The surface this binder covers lies on the hydrogenase maturation factor HypA, where the end of a helix and a short loop sit beside β-strands, including the one that closes the chain. Charged, polar and hydrophobic side chains all share this patch.

Here is the target: MHEITLCHHAMEIMQQHARQNHARRITAVWFEIGAFSCVEAESLRFCFDMVCRGTLAEGCELHLLEQQAQCWCHDCRVDVQLLAPQVLVCPQCGGRNLRVQADDGLQLKRLEIE

And here is the starting design, a minibinder of 82 residues: QRFLFDFHGGRVLLRIRWPRAEGGRARSREHAVSIPLGRMSPAAARRARRQMLDVLAEIDRPEDRAGLRRFIRAFLRRVRNQ

Computed backbone of the complex, before any changes:
Amino acid sequence: MHEITLCHHAMEIMQQHARQNHARRITAVWFEIGAFSCVEAESLRFCFDMVCRGTLAEGCELHLLEQQAQCWCHDCRVDVQLLAPQVLVCPQCGGRNLRVQADDGLQLKRLEIE
Amino acid sequence: QRFLFDFHGGRVLLRIRWPRAEGGRARSREHAVSIPLGRMSPAAARRARRQMLDVLAEIDRPEDRAGLRRFIRAFLRRVRNQ
């Protein structure tokens, strides 16, 4: 359910740009997935294919850019990459004084139209 | 002919890509135009239009020229109505 909600949101964004530019077809799209979004890429691809059927985006290439789980460690005063999004400890100091550098859901990075 | 939109910090880098079939060579040409995402000033709109018209002058194939011409027309309509 989370994935299909994201796909509908993604489709709204894509179609807005396509309509504004009088596109005949959307041929490819690139989305970034926030590291903390709890989204399975294969599930998202499946949902995306279903949502695109019958639209200008049917059959378009979906490129997913998975972001690394980055945080700011206040104790170390550097950006750190977590071992996993659910493991909220600094890999340098073992502390938990972290600021998550997260984006919500999907962020449109590139759109290709005809 | 294809149009690629790269989204960066409130701006879009629009890349216009078309094939060039001069002398039988199968090559692609690309030109980039930077466009703000929000409301566009008259000066910015004139600059973007000129850049796109310069690209139009480089395109040899009639169907690719017609495609870009349609895109430019839609762009100008959007700017007028913002």
């Amino acid at each position: 359910m989370h994935e299909i909600t994201l796909c509908h949101h993604a489709m709204e964004i894509m179609q807005q740009h396509a309509r504004q530019n009088h596109a005949r077809r959307i041929t490819a799209v690139w989305f970034e997935i926030g590291a903390f979004s709890c989204v399975e890429a294969e599930s998202l691809r499946f949902c995306f294919d279903m949502v695109c059927r019958g639209t200008l985006a049917e059959g378009c290439e979906l490129h997913l850019l998975e972001q690394q789980a980055q945080c700011w460690c206040h104790d170390c005063r550097v950006d750190v990459q977590l071992l996993a999004p659910q493991v909220l400890v600094c890999p340098q100091c073992g502390g938990r004084n972290l600021r998550v550098q997260a984006d919500d859901g999907l962020q449109l990075k590139r759109l290709e139209i005809e | 002919q294809r149009f690629l939109f790269d989204f960066h910090g409130g701006r879009v880098l629009l890349r216009i890509r078309w094939p060039r079939a001069e002398g039988g060579r199968a090559r692609s040409r690309e030109h980039a135009v930077s466009i703000p995402l929000g409301r566009m000033s008259p000066a910015a709109a004139r600059r973007a239009r000129r850049q796109m018209l310069d690209v139009l002058a480089e395109i040899d194939r009639p169907e690719d020229r017609a495609g870009l011409r349609r895109f430019i027309r839609a762009f100008l309509r959007r700017v007028r109505n913002q």

Every structure and binding outcome we discuss is predicted by computer, and none is measured. Each mutant is made from the running best and compared with it.

## Arg27Ser in the third strand

Does the Arg27Ser mutant hold on to the target more tightly? Seemingly not; its predicted grip stays similar. The starting design has no dependable placement on HypA, so we cannot say what its Arg27 touches, and the new serine makes no consistent contact with the target. We keep the starting design.

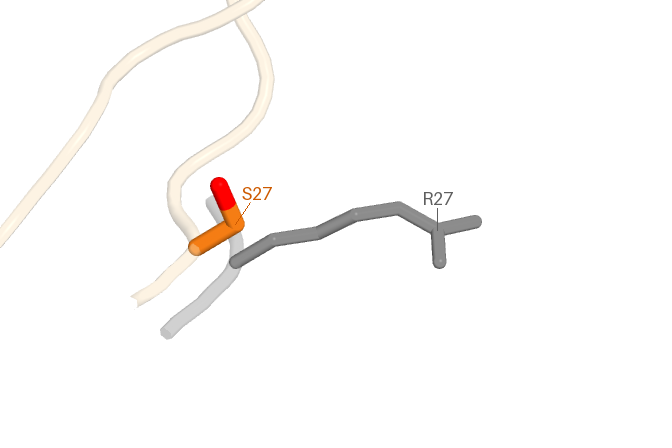
Arg27Ser, with the old side chain in gray and the new one in orange; target residues, blue in these close-ups, are too distant to appear here. Dashes in these pictures mark polar contacts in a single prediction; the discussion ignores those that don't recur across predictions.

## Phe7Val in the first strand

Would Phe7Val tighten or loosen the grip on the target? Loosen it, the prediction says. Valine suits a strand but offers much less hydrophobic surface than phenylalanine. That loss may matter, although neither design is positioned reliably enough to show a missing contact.

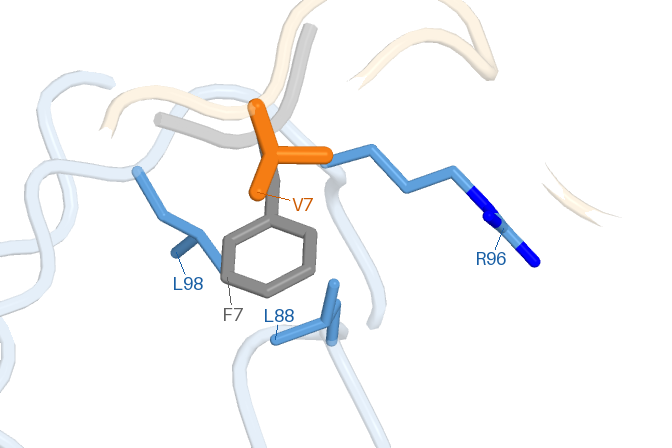
Phe7Val, with the old binder laid onto the new pose, beside target Leu88, Arg96 and Leu98.

## Pro36Ser in the third strand

How does Pro36Ser alter the way the binder recognises the target? Predicted recognition worsens. The docking is uncertain before and after, so contacts give us no explanation. Proline restricts the backbone, and serine may relax a shape the binder needs.

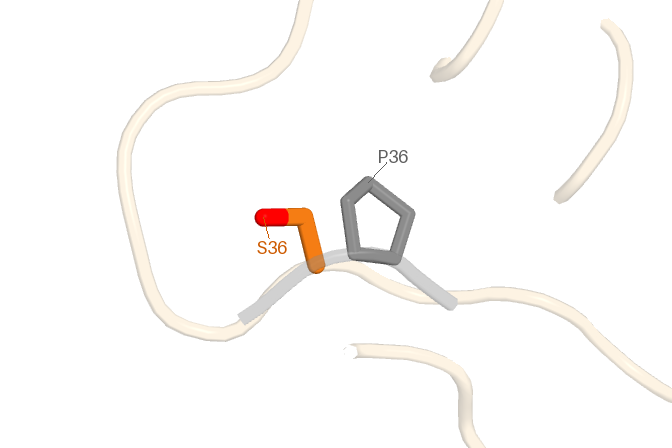
Pro36Ser, with the old binder laid onto the new pose and no target residue near enough to draw.

## Leu4Arg in the first strand

Does the Leu4Arg mutant bind the target more tightly than the running best does? No, it is predicted to bind less tightly. A compact hydrophobic side chain becomes long and positively charged, which may suit this strand poorly. Neither design has a settled pose against which to check that idea.

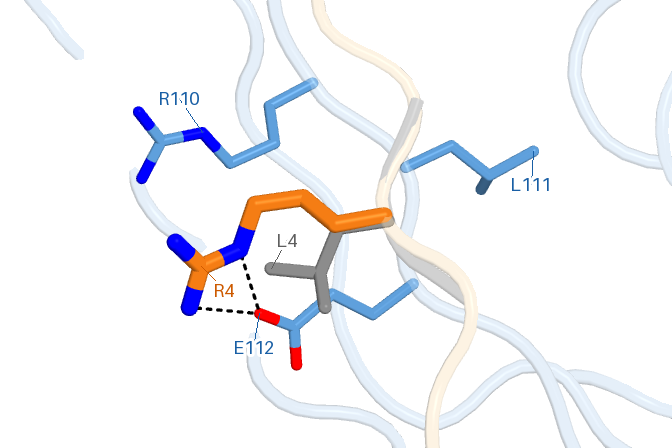
Leu4Arg beside target Arg110, Leu111 and Glu112.

## Arg78Ser in the second helix

Does Arg78Ser give the binder a firmer hold? Seemingly not; its modelled grip loosens. Serine gives up arginine's reach and charge, and it is less inclined to form a helix. Any of these could contribute, but we have no trustworthy contacts for either side chain.

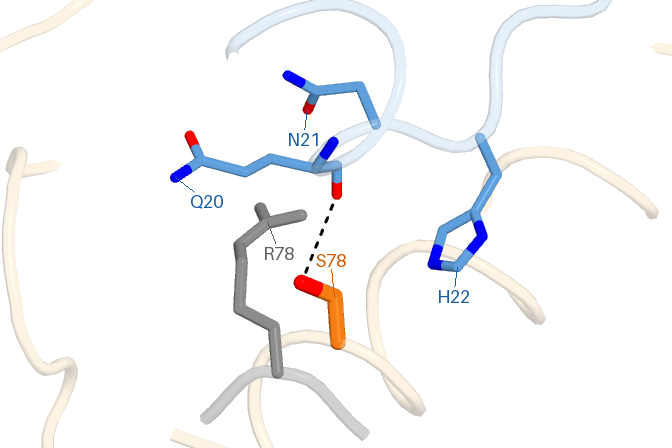
Arg78Ser beside target Gln20, Asn21 and His22.

## Phe3Ile in the first strand

Would Phe3Ile tighten the grip or loosen it? Loosen it, by the computed result. Both residues are hydrophobic, so perhaps the size or flat shape of the ring matters here. With both complexes poorly defined, that remains an inference.

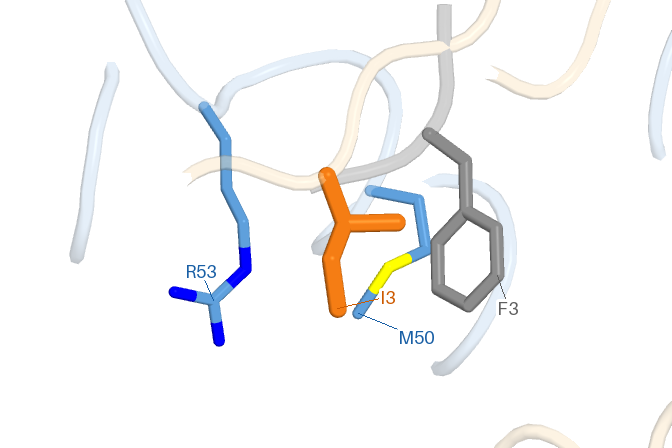
Phe3Ile, with the old binder laid onto the new pose, beside target Met50 and Arg53.

## Phe71Asp in the second helix

What does Phe71Asp do to recognition of the target? Recognition is predicted to worsen. A large aromatic group gives way to a short acid that is costly to bury and poor at supporting a helix. The fold or the interface could suffer, and the uncertain poses cannot tell us which. The starting design is still the running best.

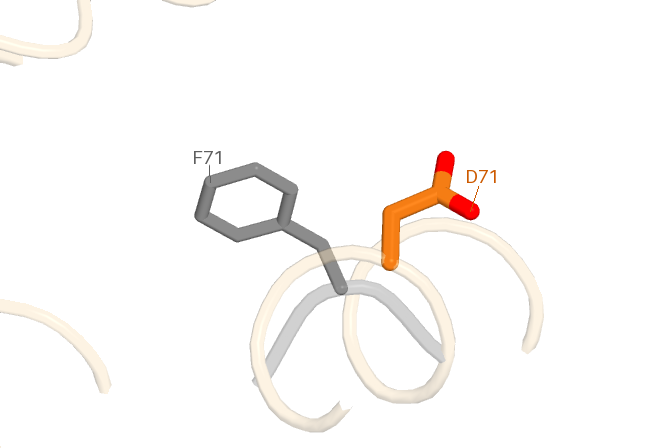
Phe71Asp, with the old binder laid onto the new pose and no target residue within drawing range.

## Arg77Glu in the second helix

Does the Arg77Glu mutant bind more tightly than the running best? Yes, more tightly in the prediction. The binder, previously hard to place, now has an interface we can read, yet its Glu77 has no regular partner on the target.

Direct contact therefore does not explain the gain. This helix is rich in arginine, and a glutamate may ease repulsion along it or pair with a neighbour. We carry Arg77Glu forward.

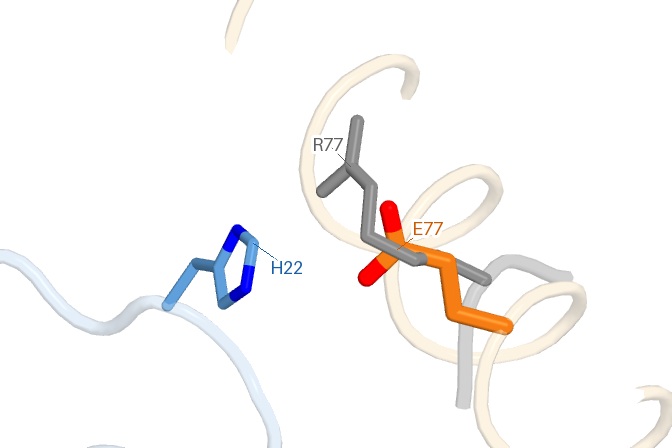
Arg77Glu beside target His22.

## Arg78Lys in the second helix

Does adding Arg78Lys make the binder hold on more tightly? Seemingly not; the predicted grip is about the same. The arginine only grazes target Gln20, and the lysine grazes Gln20 and Asn21. Elsewhere, binder Arg2 stops resting against target Thr27. One long, positive side chain can apparently stand in for another at position 78, but with no clear gain we keep arginine.

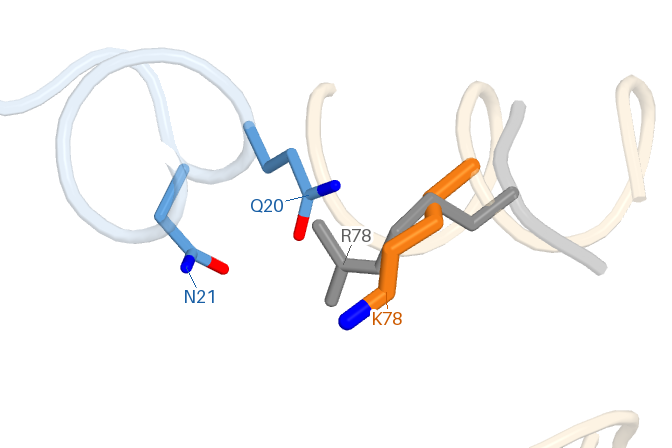
Arg78Lys beside target Gln20 and Asn21.

## Arg2Tyr in the first strand

Would Arg2Tyr tighten or loosen the hold on HypA? Loosen it, and the predicted loss is large. Binder Arg2 lies against target Thr27 and Glu112 and forms salt bridges with Glu112 and Glu114. With tyrosine, the binder no longer has a reliable pose. A neutral ring cannot replace those charge pairs, which suggests that this acidic patch needs a positive partner.

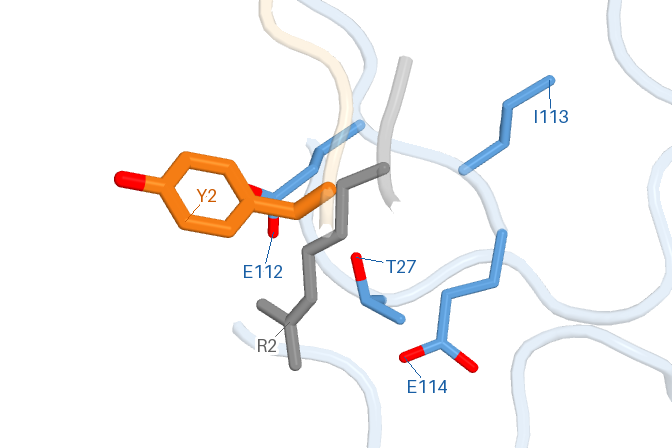
Arg2Tyr, laid onto the earlier design's pose, beside target Thr27, Glu112, Ile113 and Glu114.

## Arg78Leu in the second helix

How does Arg78Leu change recognition of the target? Modelled recognition worsens sharply. The arginine makes only light contact with target Gln20, yet with leucine the whole docking becomes uncertain, a larger effect than that contact can explain.

Recall that serine also loses ground here while lysine holds level. Since leucine is comfortable in helices, the likelier requirement is a long side chain with a positive tip.

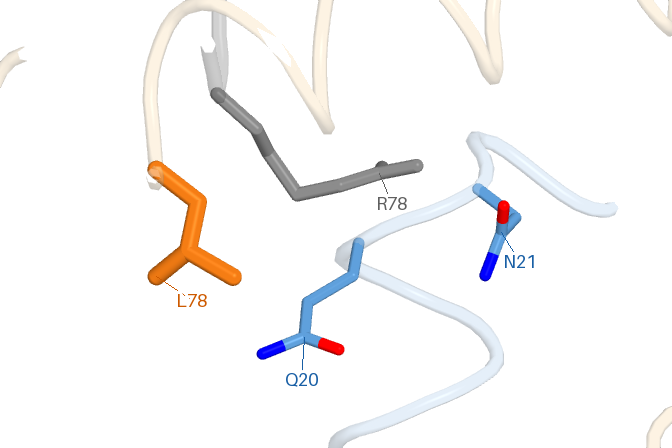
Arg78Leu beside target Gln20 and Asn21.

## Phe5Glu in the first strand

Does the Phe5Glu mutant bind more tightly than the running best? No, it is expected to bind far less tightly. Binder Phe5 nestles against target Asn21, Leu111 and Ile113, and its backbone hydrogen-bonds to that of Leu111, as paired strands do. The mutant cannot be placed with any certainty. Glutamate could in principle make the same backbone bond, so the trouble is probably a charge replacing a ring among largely hydrophobic neighbours.

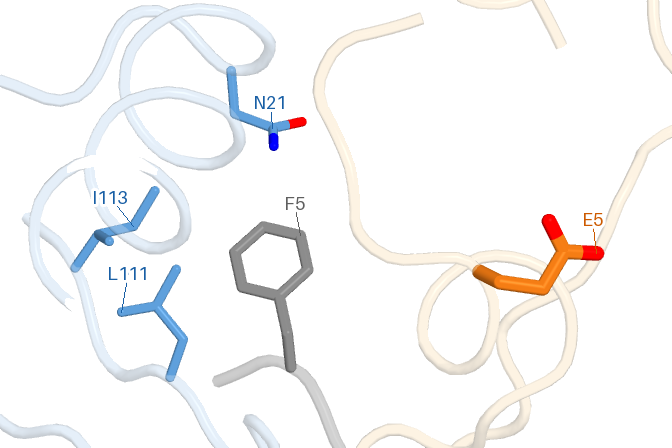
Phe5Glu, laid onto the earlier design's pose, beside target Asn21, Leu111 and Ile113.

## Leu37Ala in a loop

Does the Leu37Ala mutant hold on to the target more tightly? Seemingly yes, and by a wide predicted margin. Neither leucine nor alanine keeps up a contact with HypA here. Elsewhere, however, binder Arg78 now settles against target Gln20.

The smaller side chain may let the binder adjust its own packing and present the second helix better, though the contacts do not establish this. Leu37Ala joins Arg77Glu in the running best.

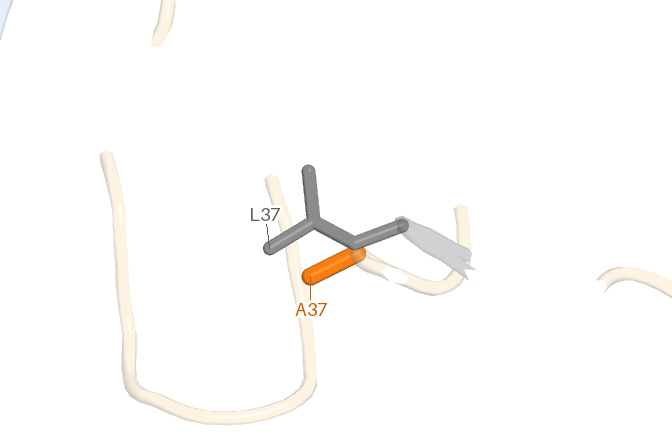
Leu37Ala, with no target residue close enough to show.

## Leu4His in the first strand

Would Leu4His strengthen or weaken the grip? Weaken it greatly, according to the prediction. Binder Leu4 leans on target Glu112; histidine keeps that contact and adds a hydrogen bond to the same residue.

The contacts alone would thus mislead us. Arginine also fares worse here, so perhaps a polar group pays more to shed its water than it recovers, or leucine helps support the binder's own sheet.

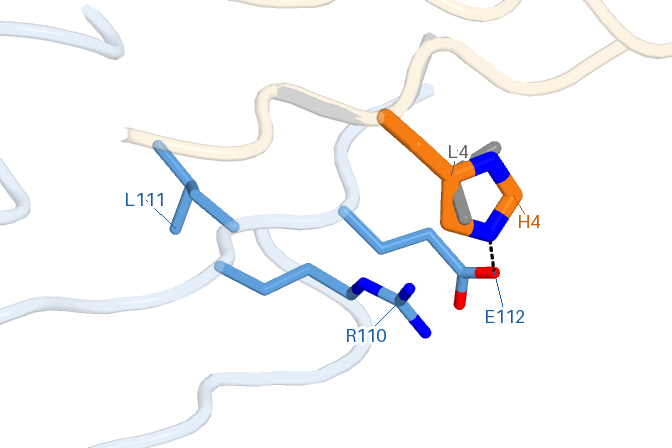
Leu4His beside target Arg110, Leu111 and Glu112.

## Phe7Asp in the first strand

How does Phe7Asp alter the way the binder recognises HypA? Computed recognition becomes much worse. Binder Phe7 sits against target His17, Leu108, Lys109 and Arg110, with a backbone hydrogen bond to the backbone of Lys109. Aspartate leaves the complex without a well-defined arrangement. Taken with the earlier loss for valine, this suggests that the site needs a broad hydrophobic surface, for which a negative charge near basic residues is no substitute.

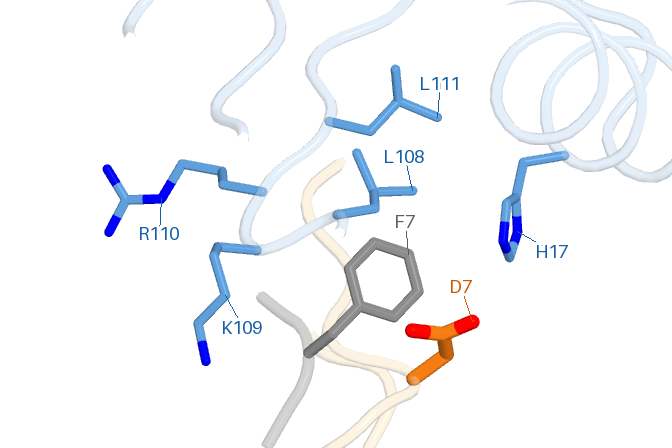
Phe7Asp, laid onto the earlier design's pose, beside target His17, Leu108, Lys109, Arg110 and Leu111.

## Arg70Gln in the second helix

Does the Arg70Gln mutant bind more tightly than the running best does? No, about as tightly, as modelled. Binder Arg70 rests on target His22 but also lies near the positive charge of target Arg24. Glutamine removes that repulsion while only brushing His22. Packing is also lost between binder Arg2 and target Glu114, and between binder Ala74 and target Asn21. The gain and the losses may cancel, and Arg70 stays.

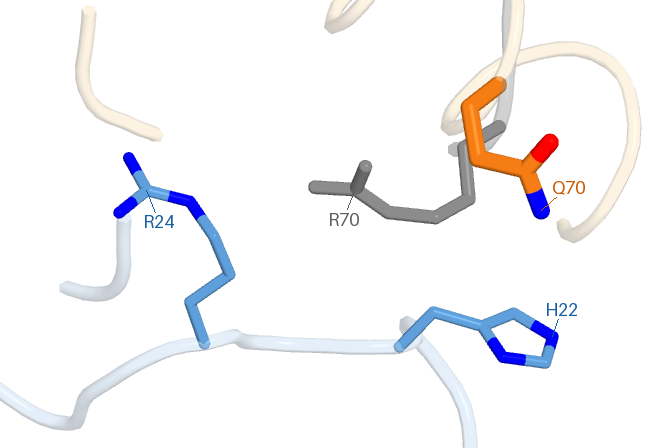
Arg70Gln beside target His22 and Arg24.

## Phe3Val in the first strand

Does Phe3Val give a tighter hold on the target? Seemingly not; the predicted grip loosens a great deal. Binder Phe3 lies against target Ile113, and their backbones share a hydrogen bond. With valine, no dependable pose emerges. Isoleucine and valine both favor strands and both do worse here, so the larger aromatic side chain probably supplies packing that they cannot.

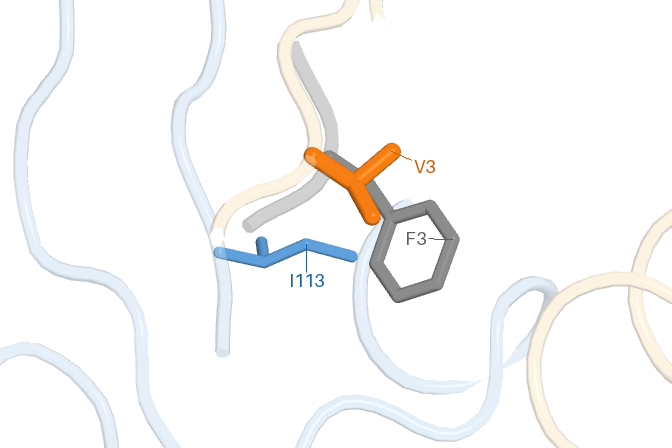
Phe3Val beside target Ile113.

## Gln1Leu at the N-terminus

Would Gln1Leu tighten or loosen the grip on the target? Tighten it, the prediction says. Glutamine and leucine alike just skim target Ile113 and Glu114, so no new contact accounts for the improvement. Leucine may be a better fit at the edge of the hydrophobic patch around Ile113. The running best now carries Gln1Leu/Leu37Ala/Arg77Glu.

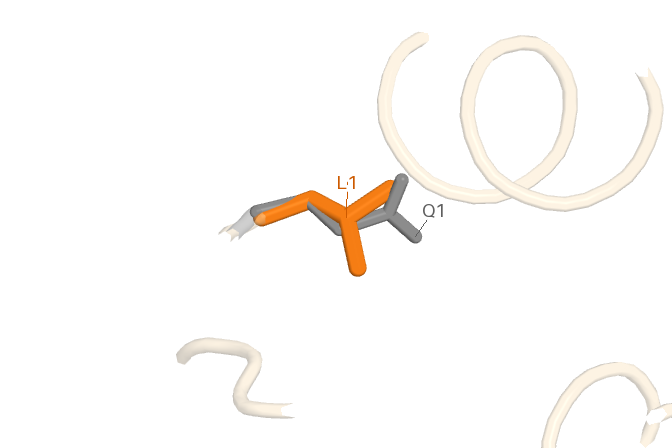
Gln1Leu, with no target residue near enough to draw.

## Leu1Phe at the N-terminus

How does Leu1Phe affect recognition of the target? Predicted recognition worsens severely. Phenylalanine makes the same glancing contacts with target Ile113 and Glu114 as leucine, leaving the loss unexplained. Leucine outperforms both a polar and an aromatic residue here, which may reflect a preference for a moderately sized aliphatic side chain. We keep Leu1.

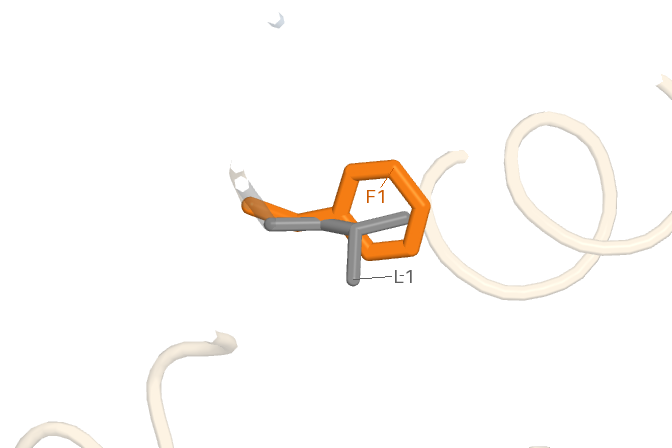
Leu1Phe, with no target residue within drawing range.

## What HypA wants from a binder

The best design in this series is Gln1Leu/Leu37Ala/Arg77Glu, which has a confidently modelled interface and is predicted to bind far better than the start.

Its sequence is: LRFLFDFHGGRVLLRIRWPRAEGGRARSREHAVSIPAGRMSPAAARRARRQMLDVLAEIDRPEDRAGLRRFIRAFLERVRNQ

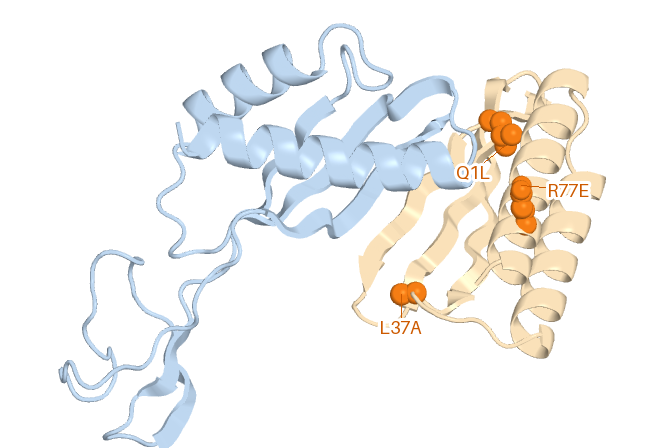
The whole final complex, with the target in pale blue, the binder in pale orange and the side chains of Gln1Leu/Leu37Ala/Arg77Glu as orange spheres.

The predictions favor a binder whose first strand pairs with the target's C-terminal strand. Binder Phe3, Phe5 and Phe7 make backbone hydrogen bonds to target Ile113, Leu111 and Lys109 respectively, and pack along that strand, with Phe5 and Phe7 also reaching Asn21 and His17 on the target's helix. On the strand's other face, binder Arg2 pairs with target Glu112 and Glu114, Leu4 rests on Glu112, and Asp6, which no mutant tests, forms a salt bridge with target Arg110.

The binder's second helix covers the neighbouring polar patch. Its Arg70 and Ala74 meet target His22, Phe71 meets Asn21, and Arg78 hydrogen-bonds to Asn21 and the backbone of Gln20. Like charges remain close between binder Arg70 and target Arg24, and between binder Arg15 and target Arg110, though relieving the first pair with glutamine brings no predicted gain.

In sum, the predictions favor phenylalanine at binder positions 3, 5, 7 and 71, long positive side chains at 2 and 78, and leucine at 1 and 4. They also favor alanine at 37 and glutamate at 77, probably through effects on the binder itself. They argue against shrinking the phenylalanines or turning them into acids, removing the charge at 2 or 78, placing a polar group at 4, and putting a bulky ring at 1.